The target is ribulose-phosphate 3-epimerase from a seed plant, an enzyme that interconverts ribulose 5-phosphate and xylulose 5-phosphate. The site combines a helical face with an adjacent loop, and the binder is an antibody Fv.

Target sequence: MGVTPKIAPSLLSSDFANLASEAKRMLDFGADWLHMDIMDGHFVPNLTIGAPVIESLRKHTKAYLDCHLLVTNPIDYVEPLGKAGASGFTFHVEVSKENWQELIQKIKLKGMRPGVALKPGTPIEEVYPLINSEHPVEMVLVMTVEPGFGGQKFMPEMMEKVRMLRNKYPSLDIEVDGGLGPSTIDVAASAECFGKSGEMLKNIAR

Starting Fv: VH: QVQLQQSDAELVKPGASVKISCKASGYTFTAFYIHWAKQKPEQGLEWIGYINPLYDTTKYNEKFKGKATLTADKSSSTAYMQLNSLTSEDSAVYFCKRSPYAHWGQGTTLTVSS VL: DIQMTQSPASLSVSVGETVTITCRASENVYGNLAWYQQKQGKSPQLLVYAASKLADGVPSRFSGSGSGTQYSLKINSLQSEDFGSYYCQHSSRNSSTFGGGTRLEIK

Predicted complex (target, then binder):
């Protein structure tokens, strides 16, 4: 038996003036997690949301807040996001090679689930040490678009990374991020991972 | 600060069972695994297994399956190891250890004597 | 299960000498390897984690290195307090294994 696919729609393209109602709508349509893209303007050109927004949203929902940290120094965000009520803290391997052991430890001490993400150009082998650790990341996020740009097409060749992870780690949570919709979500499910939607789930739930 | 306090030394007869405790303090108990290790006199360390106290899931060294049972009590922040059907080969010091690094209990000496 | 072969099993050396202890894993452990020092009658104490990172409070005469299947602990300019037993350990989500240990004695 493979893992059951989950839906973690991103709030990036939602109406930020009405996040609580946007989140409720996504959950009412069957979202499992709410994906929160936190961008610092340096790892990627966009600046999006931070801990005060997560804290405000937490007051309106008990949902799993799947925070994706597109930031150059993720360790600085651990304490504020833990206090804000984030559920998952997913950092990029490209900016954590020297301190990921300390980073994972701090994430767990603040009550969050550690995850690791990688860009399309980053070899999958870069995350193997974090998965094989005594206290590993609990989830790997494989990006299927370049980070920081909306509206990009799903890169189906990135699914080879997902298949390699699943073959090597049968029970690992694997998330894919970018360009997912009704025509591509079944590709993600067949690789035994769960996907993220860039929009509300109502178009997917049909 | 992280502390792992183990129960006192035990003297038991062959065939009996014993339950060794490891009380954790100074951190969120459910956030980290508890590992157990065996050390016979003048010998090296041998990994027994771990428990993830968040989900009560365990992994065992194959050598210790059936010999050791690992449990945890979230409400008291205490991990337990039960050893069954004791023989003289089970006489050792047993350690608990918090994953990932650095934090060991003081050890519990088990003597199995007829 | 991953086998850990630690060598040498014992060493007799003088204060001021430099020693190297090695661990070989039967398969890649991805740098997830720790080194411990154990004094007689005491719990092990962490020296090195993640193959090469020195634990807090550990003197700089200790260093770890290695990758893949081959790892080493080096002790420069041995001090009298460095005598005792040394162990490597790999740990992963699925298993853990200690090396057989190295007893470091005064010559």
């Amino acid at each position: 038996m493979g893992v059951t696919p989950k839906i973690a729609p991103s709030l990036l393209s939602s109406d930020f003036a009405n996040l609580a109602s946007e989140a409720k709508r996504m959950l009412d349509f069957g979202a499992d997690w709410l994906h929160m893209d936190i961008m610092d303007g340096h790892f990627v050109p966009n600046l999006t949301i931070g801990a005060p927004v997560i804290e405000s949203l937490r007051k309106h929902t008990k949902a799993y807040l799947d925070c994706h940290l597109l930031v150059t120094n993720p360790i600085d965000y651990v304490e504020p996001l833990g206090k804000a009520g984030a559920s998952g803290f997913t950092f990029h391997v490209e900016v954590s090679k020297e301190n990921w052991q300390e980073l994972i430890q701090k994430i767990k001490l603040k009550g969050m689930r550690p995850g690791v993400a990688l860009k399309p150009g980053t070899p999958i082998e870069e995350v193997y040490p974090l998965i094989n650790s005594e206290h590993p990341v609990e989830m790997v996020l494989v990006m299927t678009v370049e980070p920081g740009f909306g509206g990009q097409k799903f890169m189906p060749e990135m699914m080879e990374k997902v298949r390699m992870l699943r073959n090597k780690y049968p029970s690992l949570d694997i998330e894919v991020d970018g360009g997912l919709g009704p025509s591509t979500i079944d590709v993600a499910a067949s690789a035994e991972c769960f996907g993220k939607s860039g929009e509300m789930l109502k178009n997917i739930a049909r | 600060q992280v502390q792992l306090q183990q129960s006192d030394a035990e003297l038991v007869k062959p065939g009996a069972s014993v339950k060794i405790s490891c009380k954790a303090s100074g951190y969120t108990f459910t956030a980290f695994y508890i590992h157990w290790a065996k050390q016979k006199p003048e010998q090296g360390l041998e990994w027994i297994g771990y428990i993830n106290p968040l989900y009560d899931t365990t992994k065992y060294n194959e050598k210790f399956k059936g010999k050791a049972t690992l449990t945890a009590d979230k409400s008291s922040s205490t991990a337990y190891m039960q050893l069954n059907s004791l023989t003289s080969e089970d006489s050792a010091v047993y350690f608990c250890k918090r994953s990932p690094y650095a934090h060991w209990g003081q050890g519990t000496t088990l003597t199995v004597s007829s | 299960d991953i086998q850990m072969t630690q060598s040498p099993a014992s060493l007799s050396v003088s204060v001021g000498e430099t020693v190297t202890i090695t661990c070989r894993a039967s398969e890649n452990v991805y740098g997830n390897l720790a080194w411990y020092q154990q004094k007689q009658g005491k719990s092990p104490q962490l020296l090195v984690y993640a193959a090469s990172k020195l634990a807090d409070g550990v003197p700089s005469r200790f260093s770890g290195s290695g990758s893949g299947t081959q790892y080493s602990l080096k002790i420069n300019s041995l001090q009298s307090e460095d005598f005792g037993s040394y162990y490597c350990q790999h740990s992963s989500r699925n298993s853990s294994t200690f090396g057989g240990g190295t007893r470091l004695e005064i010559k």

Numbering is sequential along each chain. Binder residues are always marked heavy or light, and unmarked residues belong to the target. All structures and outcomes here are computed, and none has been tested in the lab.

The helical part of the site includes Gln101, Glu102, Gln105, Lys108 and Leu109, along with Tyr128, Pro129, Asn132 and Lys168. The loop carries Ser133, Glu134, His135 and Pro136. At the start, the heavy chain lies against the Gln105 to Leu109 stretch and His135, the light chain covers the area around Pro129, and both touch Glu134. Each variant is compared with the reference, meaning the best design up to that point.

## Variant 1: heavy Tyr101Phe

Heavy Tyr101Phe increases predicted affinity. The tyrosine in CDR-H3 only grazes Gln101, whereas phenylalanine rests against Gln101, Glu102 and Gln105. Without a hydroxyl to keep solvated, the ring probably settles more easily onto the aliphatic parts of these side chains. Heavy Phe32 loses its packing on His135 and heavy Ser99 its packing on Glu134, but the variant becomes the reference.

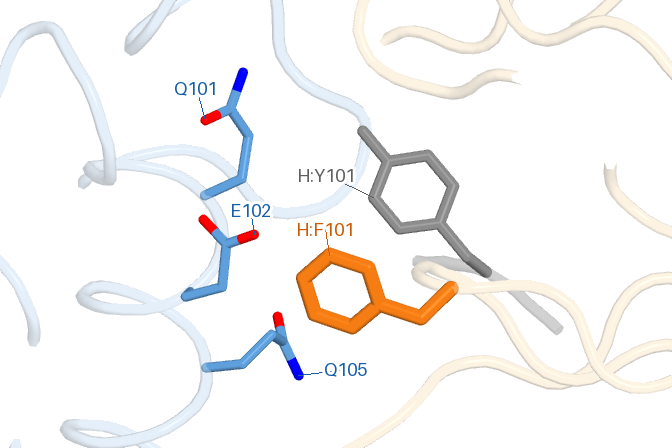
Heavy Tyr101Phe beside target Gln101, Glu102 and Gln105, with the old side chain gray, the new one orange and the target blue. The close-ups each come from a single predicted structure, whose polar contacts are dashed; some don't hold up in repeat predictions, and the text doesn't count them.

## Variant 2: heavy Ser99Asp

With heavy Ser99Asp, predicted affinity decreases sharply. This CDR-H3 serine hydrogen bonds to Glu134 and uses its backbone to bond to His135. Aspartate yields no reliable complex, plausibly because it replaces a donor with a negative charge right beside the glutamate. Serine stays.

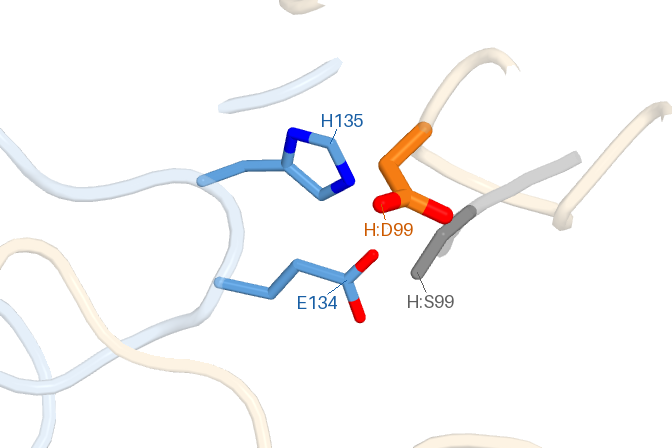
Heavy Ser99Asp with target Glu134 and His135.

## Variant 3: light Ser92Ala

Light Ser92Ala is far inferior by the score and is dropped. Both residues only brush Asn132, Ser133 and Glu134, so direct contacts explain little. Next door in CDR-L3, light Arg93 loses a backbone-to-backbone hydrogen bond with Ser133. A polar side chain here may help set the loop's shape.

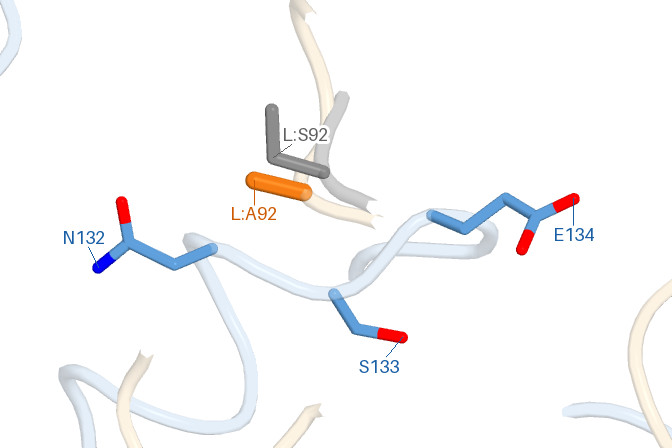
Light Ser92Ala near target Asn132, Ser133 and Glu134.

## Variant 4: light Tyr30His + Asn32Asp

Predicted affinity decreases steeply with light Tyr30His + Asn32Asp. In the reference CDR-L1, the tyrosine lies across Tyr128, Pro129 and Asn132 and hydrogen bonds to Lys168. The asparagine bonds to the backbone of Pro129 and Asn132 and touches Ser133.

The variant cannot be placed with confidence and is discarded. Histidine has less reach and aspartate lacks the amide donor, so either could be responsible.

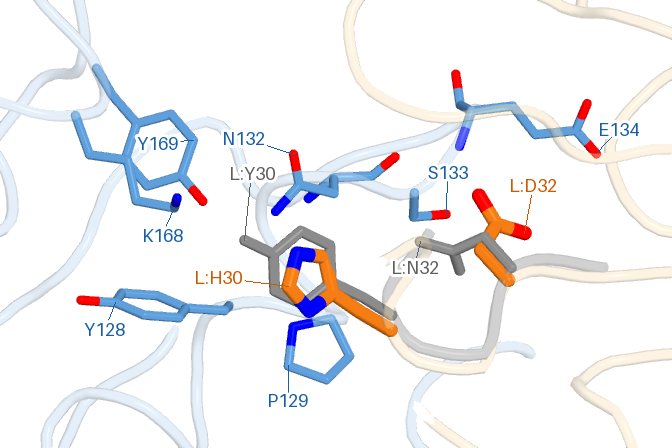
Light Tyr30His + Asn32Asp overlaid on the reference pose, near target Tyr128, Pro129, Asn132 and Lys168.

## Variant 5: light Arg93Thr

Light Arg93Thr brings a large decrease in predicted affinity. Arginine hydrogen bonds to the Ile131 backbone, pairs its own backbone with that of Ser133 and leans on Pro136. Threonine only packs, against Glu134 and Pro136, and is probably too short to reach Ile131.

The Fv also shifts, losing the hydrogen bonds from heavy Ser99 to His135 and from light Ser91 to Glu134, as well as the contact between heavy Phe101 and Gln105. Arginine is retained.

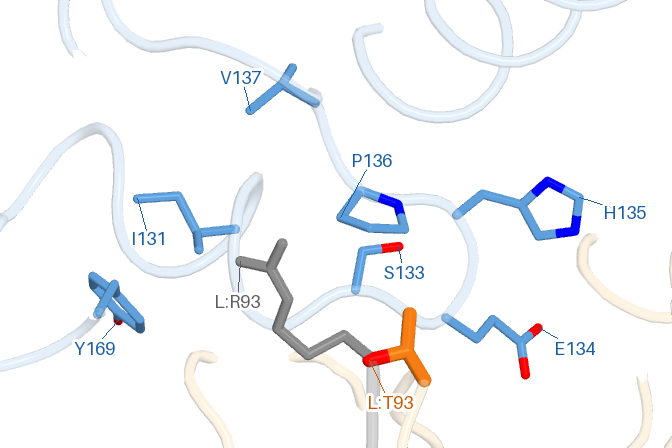
Light Arg93Thr with target Ile131, Ser133, Glu134 and Pro136.

## Variant 6: light Tyr30His + Arg93Leu

By the score, light Tyr30His + Arg93Leu is greatly inferior. No dependable pose emerges. Histidine shrinks the ring covering Tyr128, Pro129 and Asn132, while leucine has no side-chain donor for the Ile131 backbone. Their effects cannot be separated, and neither change is kept.

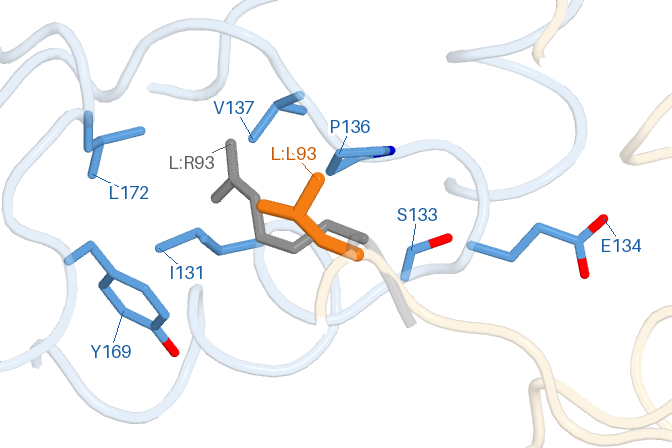
Light Arg93Leu with target Ile131, Ser133 and Pro136.

## Variant 7: light Lys53Gly + Ser92Gly

Light Lys53Gly + Ser92Gly decreases predicted affinity by a wide margin. The CDR-L2 lysine hydrogen bonds to Gln101 and the Glu98 backbone, while the serine sits at the fringe of the target loop. With two glycines, the binding mode is uncertain. Losing the lysine's amine, loosening CDR-L3 or both could account for this, and the reference stands.

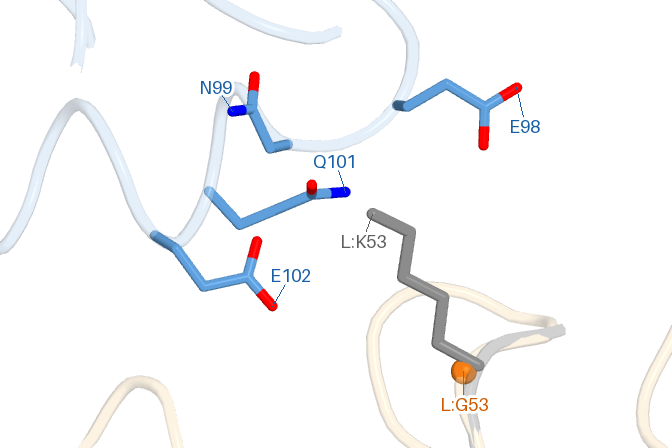
Light Lys53Gly overlaid on the reference pose, near target Glu98, Gln101 and Glu102.

## Variant 8: heavy Phe101Glu

Heavy Phe101Glu is inferior by the score and is set aside. The ring's packing against Gln101, Glu102 and Gln105 disappears, glutamate finds no lasting partner, and the Fv binds in a different pose. A carboxylate likely prefers water to this patch, especially with Glu102 nearby.

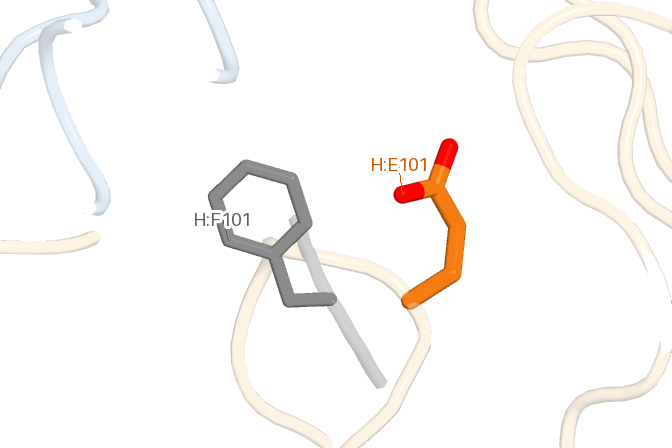
Heavy Phe101Glu, with the reference binder overlaid on the variant's pose and no target residues drawn.

## Variant 9: light Tyr30Ser

For light Tyr30Ser, predicted affinity decreases greatly, and the complex is no longer modelled with confidence. Serine keeps a hydroxyl but lacks the ring that covers Tyr128, Pro129 and Asn132 and carries that hydroxyl out to Lys168. As a single change, it shows that this position matters in its own right. Tyrosine stays.

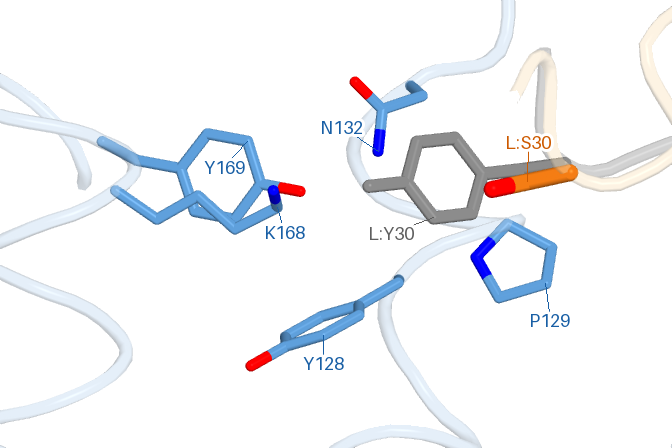
Light Tyr30Ser overlaid on the reference pose, near target Tyr128, Pro129, Asn132 and Lys168.

## Variant 10: heavy Tyr33Thr + light Ser92Asp

Heavy Tyr33Thr + light Ser92Asp is superior by the score and becomes the reference. In CDR-H1, threonine keeps the tyrosine's backbone hydrogen bond and packing with His135, and adds a hydrogen bond to Glu134. The aspartate, like the serine before it, only skims Asn132, Ser133 and Glu134.

Elsewhere, heavy Tyr55 gains a hydrogen bond to Glu138 and light Arg93 packs against Ile131. Light Asn32 loses its bond to the Asn132 backbone, and light Arg93 its backbone bond with Ser133. That last loss also accompanies light Ser92Ala, so it is probably not decisive alone. The new bond to Glu134 is an appealing explanation for the gain, but neither change is tested separately.

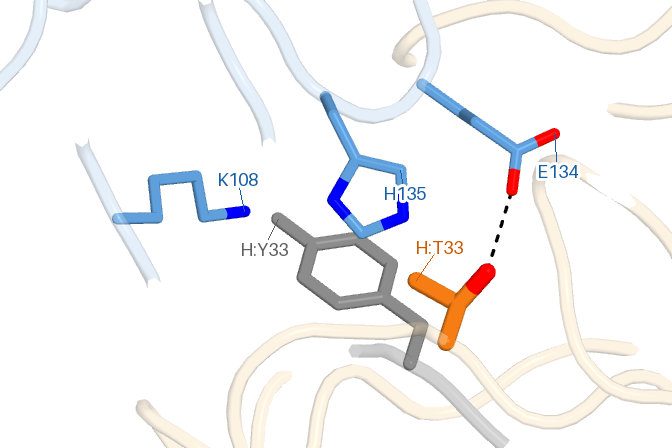
Heavy Tyr33Thr with target Lys108, Glu134 and His135.

## Variant 11: heavy Ser99Asp

On the new reference, heavy Ser99Asp again causes a large decrease in predicted affinity. Serine's bonds to Glu134 and His135 give way to an unresolved binding mode. The same result in two backgrounds supports the idea of repulsion from Glu134, and serine is kept.

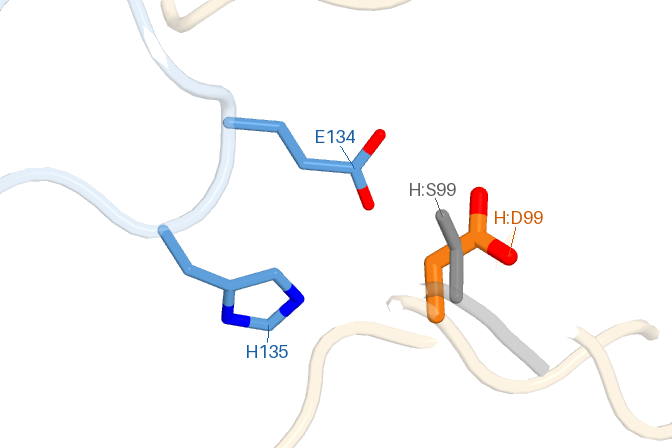
Heavy Ser99Asp shown against target Glu134 and His135.

## Variant 12: heavy Tyr55Lys

Heavy Tyr55Lys leaves predicted affinity about the same. The CDR-H2 tyrosine's hydrogen bond to Glu138 goes, and lysine makes no persistent contact despite its complementary charge. Light Ala50 also comes away from Gln101. These contacts seem to contribute little, and the reference remains in place.

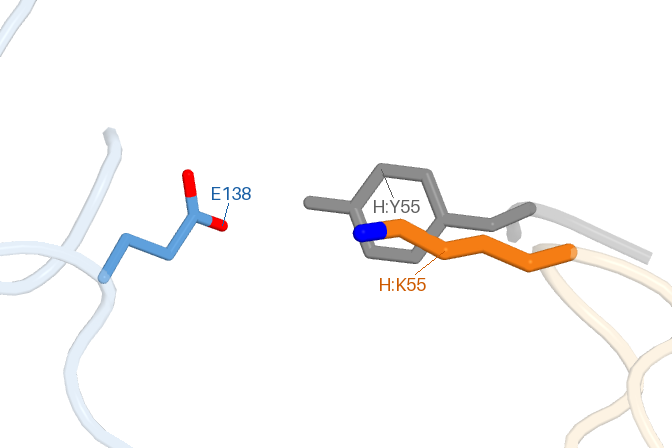
Heavy Tyr55Lys near target Glu138.

## Variant 13: heavy Ala31Val + light Arg93Tyr

Predicted affinity decreases with heavy Ala31Val + light Arg93Tyr. In CDR-H1, alanine packs against Leu109 and bonds through its backbone to Gln105, while valine makes both kinds of contact with Lys108 instead. The arginine's contacts with Ile131 and backbone bond with Asn132 are replaced by tyrosine's packing on Pro136 and backbone bond with Ser133.

Light Asn32 regains its bond to Asn132, but heavy Thr28 leaves Leu109, and the bonds from heavy Thr33 to Glu134 and heavy Tyr55 to Glu138 vanish. Either change could drive this rearrangement, and both are dropped.

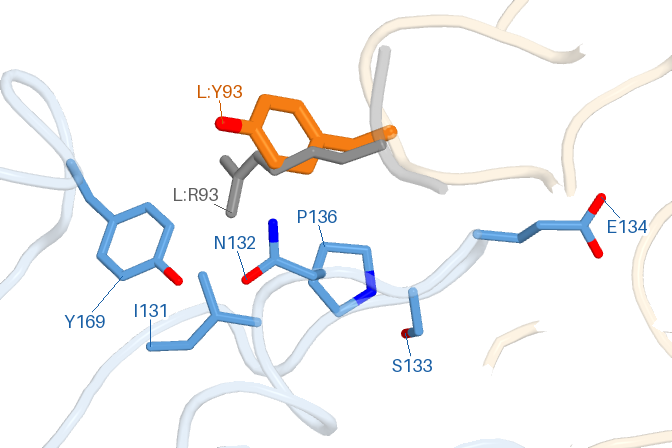
Light Arg93Tyr with target Ile131, Asn132, Ser133 and Pro136.

## Variant 14: heavy Phe101Tyr

The reversion heavy Phe101Tyr is inferior by the score. Tyrosine holds none of phenylalanine's contacts with Gln101, Glu102 and Gln105. Heavy Thr28, Ala31 and Thr33 lose contacts with Leu109, Gln105 and Glu134, respectively.

Several starting contacts return, including the salt bridge from heavy Lys97 to Glu134, but they evidently do not compensate. Phenylalanine stays, now favored over tyrosine in two backgrounds.

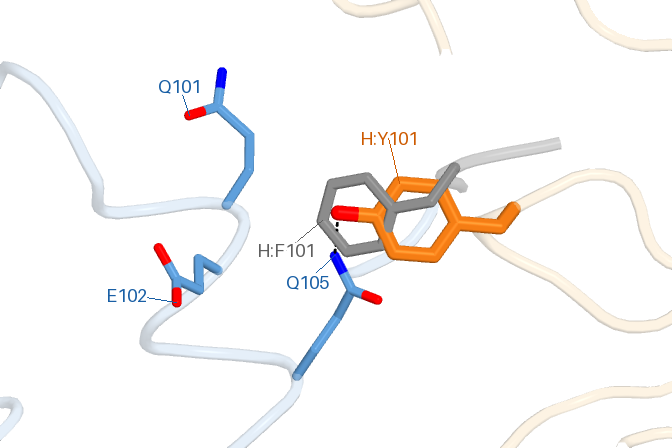
Heavy Phe101Tyr beside target Gln101, Glu102 and Gln105.

## Variant 15: heavy Ala31Pro

With heavy Ala31Pro, predicted affinity increases, and the variant becomes the reference. Proline keeps alanine's backbone bond to Gln105 and packing against Leu109. Meanwhile, heavy Phe101 loses touch with Gln105, light Ala50 with Gln101, and light Arg93 no longer packs on Ile131. The contacts do not explain the gain, though proline may stiffen CDR-H1 in a shape suited to the helix.

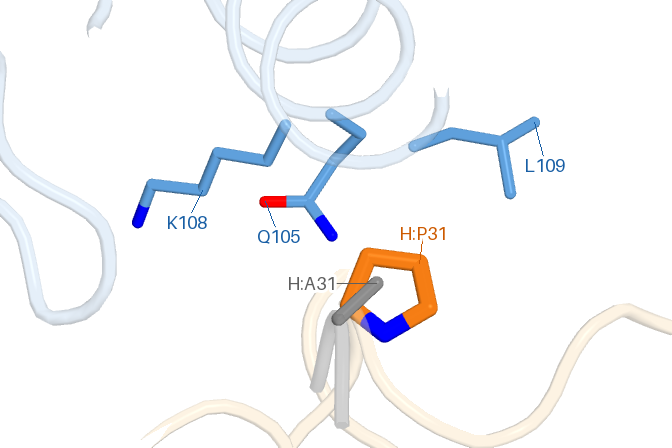
Heavy Ala31Pro with target Gln105, Lys108 and Leu109.

## Variant 16: light Tyr30Asn

Light Tyr30Asn is much inferior by the score and is not kept. Asparagine still touches Pro129 but gives up Tyr128, Asn132 and the hydrogen bond to Lys168. Heavy Phe101 and light Ala50 recover their contacts with Gln105 and Gln101, which is not enough. As with serine, a small polar residue appears unable to span this patch.

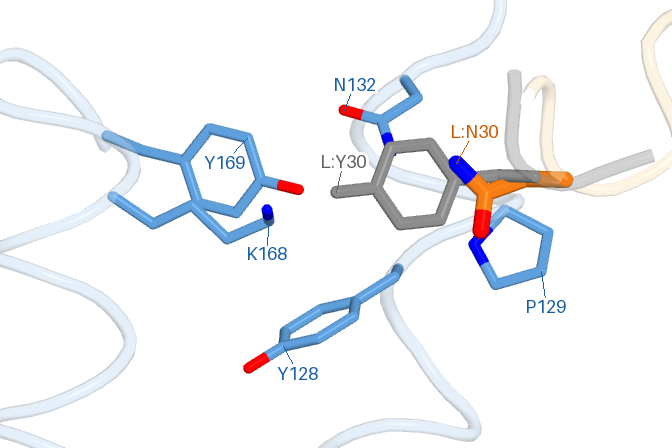
Light Tyr30Asn with target Tyr128, Pro129, Asn132 and Lys168.

## Variant 17: heavy Phe32Thr

Predicted affinity is essentially unchanged by heavy Phe32Thr. Either residue makes only glancing contact with Gln105 and His135, which suggests that the ring does little in this background. Heavy Pro31 trades its bond to Gln105 for packing on Gln105 and Lys108. Light Asn32 gains a bond to the Asn132 backbone, while light Arg93 loses its bond to Ile131. The reference stands.

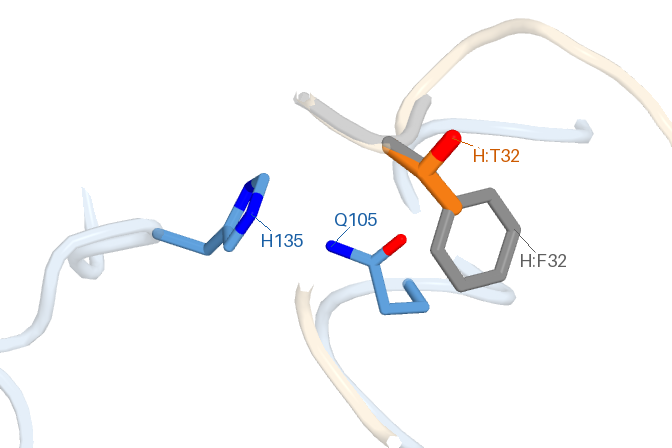
Heavy Phe32Thr near target Gln105 and His135.

## What the target wants

The best design is variant 15, which carries heavy Ala31Pro + Tyr33Thr + Tyr101Phe and light Ser92Asp. It is far superior to the start by the score, and its interface is predicted with confidence.

Final Fv: VH: QVQLQQSDAELVKPGASVKISCKASGYTFTPFTIHWAKQKPEQGLEWIGYINPLYDTTKYNEKFKGKATLTADKSSSTAYMQLNSLTSEDSAVYFCKRSPFAHWGQGTTLTVSS VL: DIQMTQSPASLSVSVGETVTITCRASENVYGNLAWYQQKQGKSPQLLVYAASKLADGVPSRFSGSGSGTQYSLKINSLQSEDFGSYYCQHSDRNSSTFGGGTRLEIK

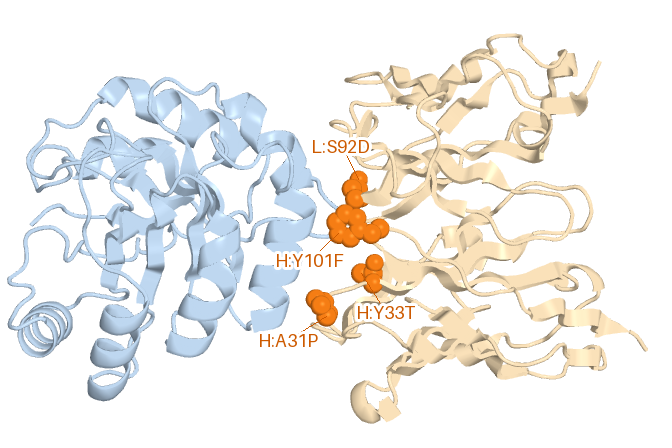
The final complex, with the target pale blue, the binder pale orange and the side chains that differ from the start as orange spheres.

Around Glu134 and His135, the predictions favor neutral hydrogen bond donors. Heavy Thr33, His35 and Ser99 all bond to Glu134 in the final model, and heavy Pro100 packs against His135. Along the helix they favor nonpolar side chains: phenylalanine at heavy 101 against Gln101 and Glu102, and proline at heavy 31 against Leu109.

On the light chain, they favor tyrosine at 30, with its ring over Tyr128, Pro129 and Asn132 and its hydroxyl at Lys168, and a long donor, arginine, at 93 near Ile131 and Pro136. Light 92 seems to suit a small polar residue, although aspartate there, like heavy Thr33, is supported only as part of a pair. Light Asn32 bonds to the Pro129 backbone and light Lys53 forms a salt bridge with Glu98, but neither is tested alone. Heavy 32 and 55 each tolerate the one substitution tried.

The predictions argue against acidic residues at heavy 99 or 101, tyrosine at heavy 101, alanine at light 92, and shorter side chains at light 30 or 93.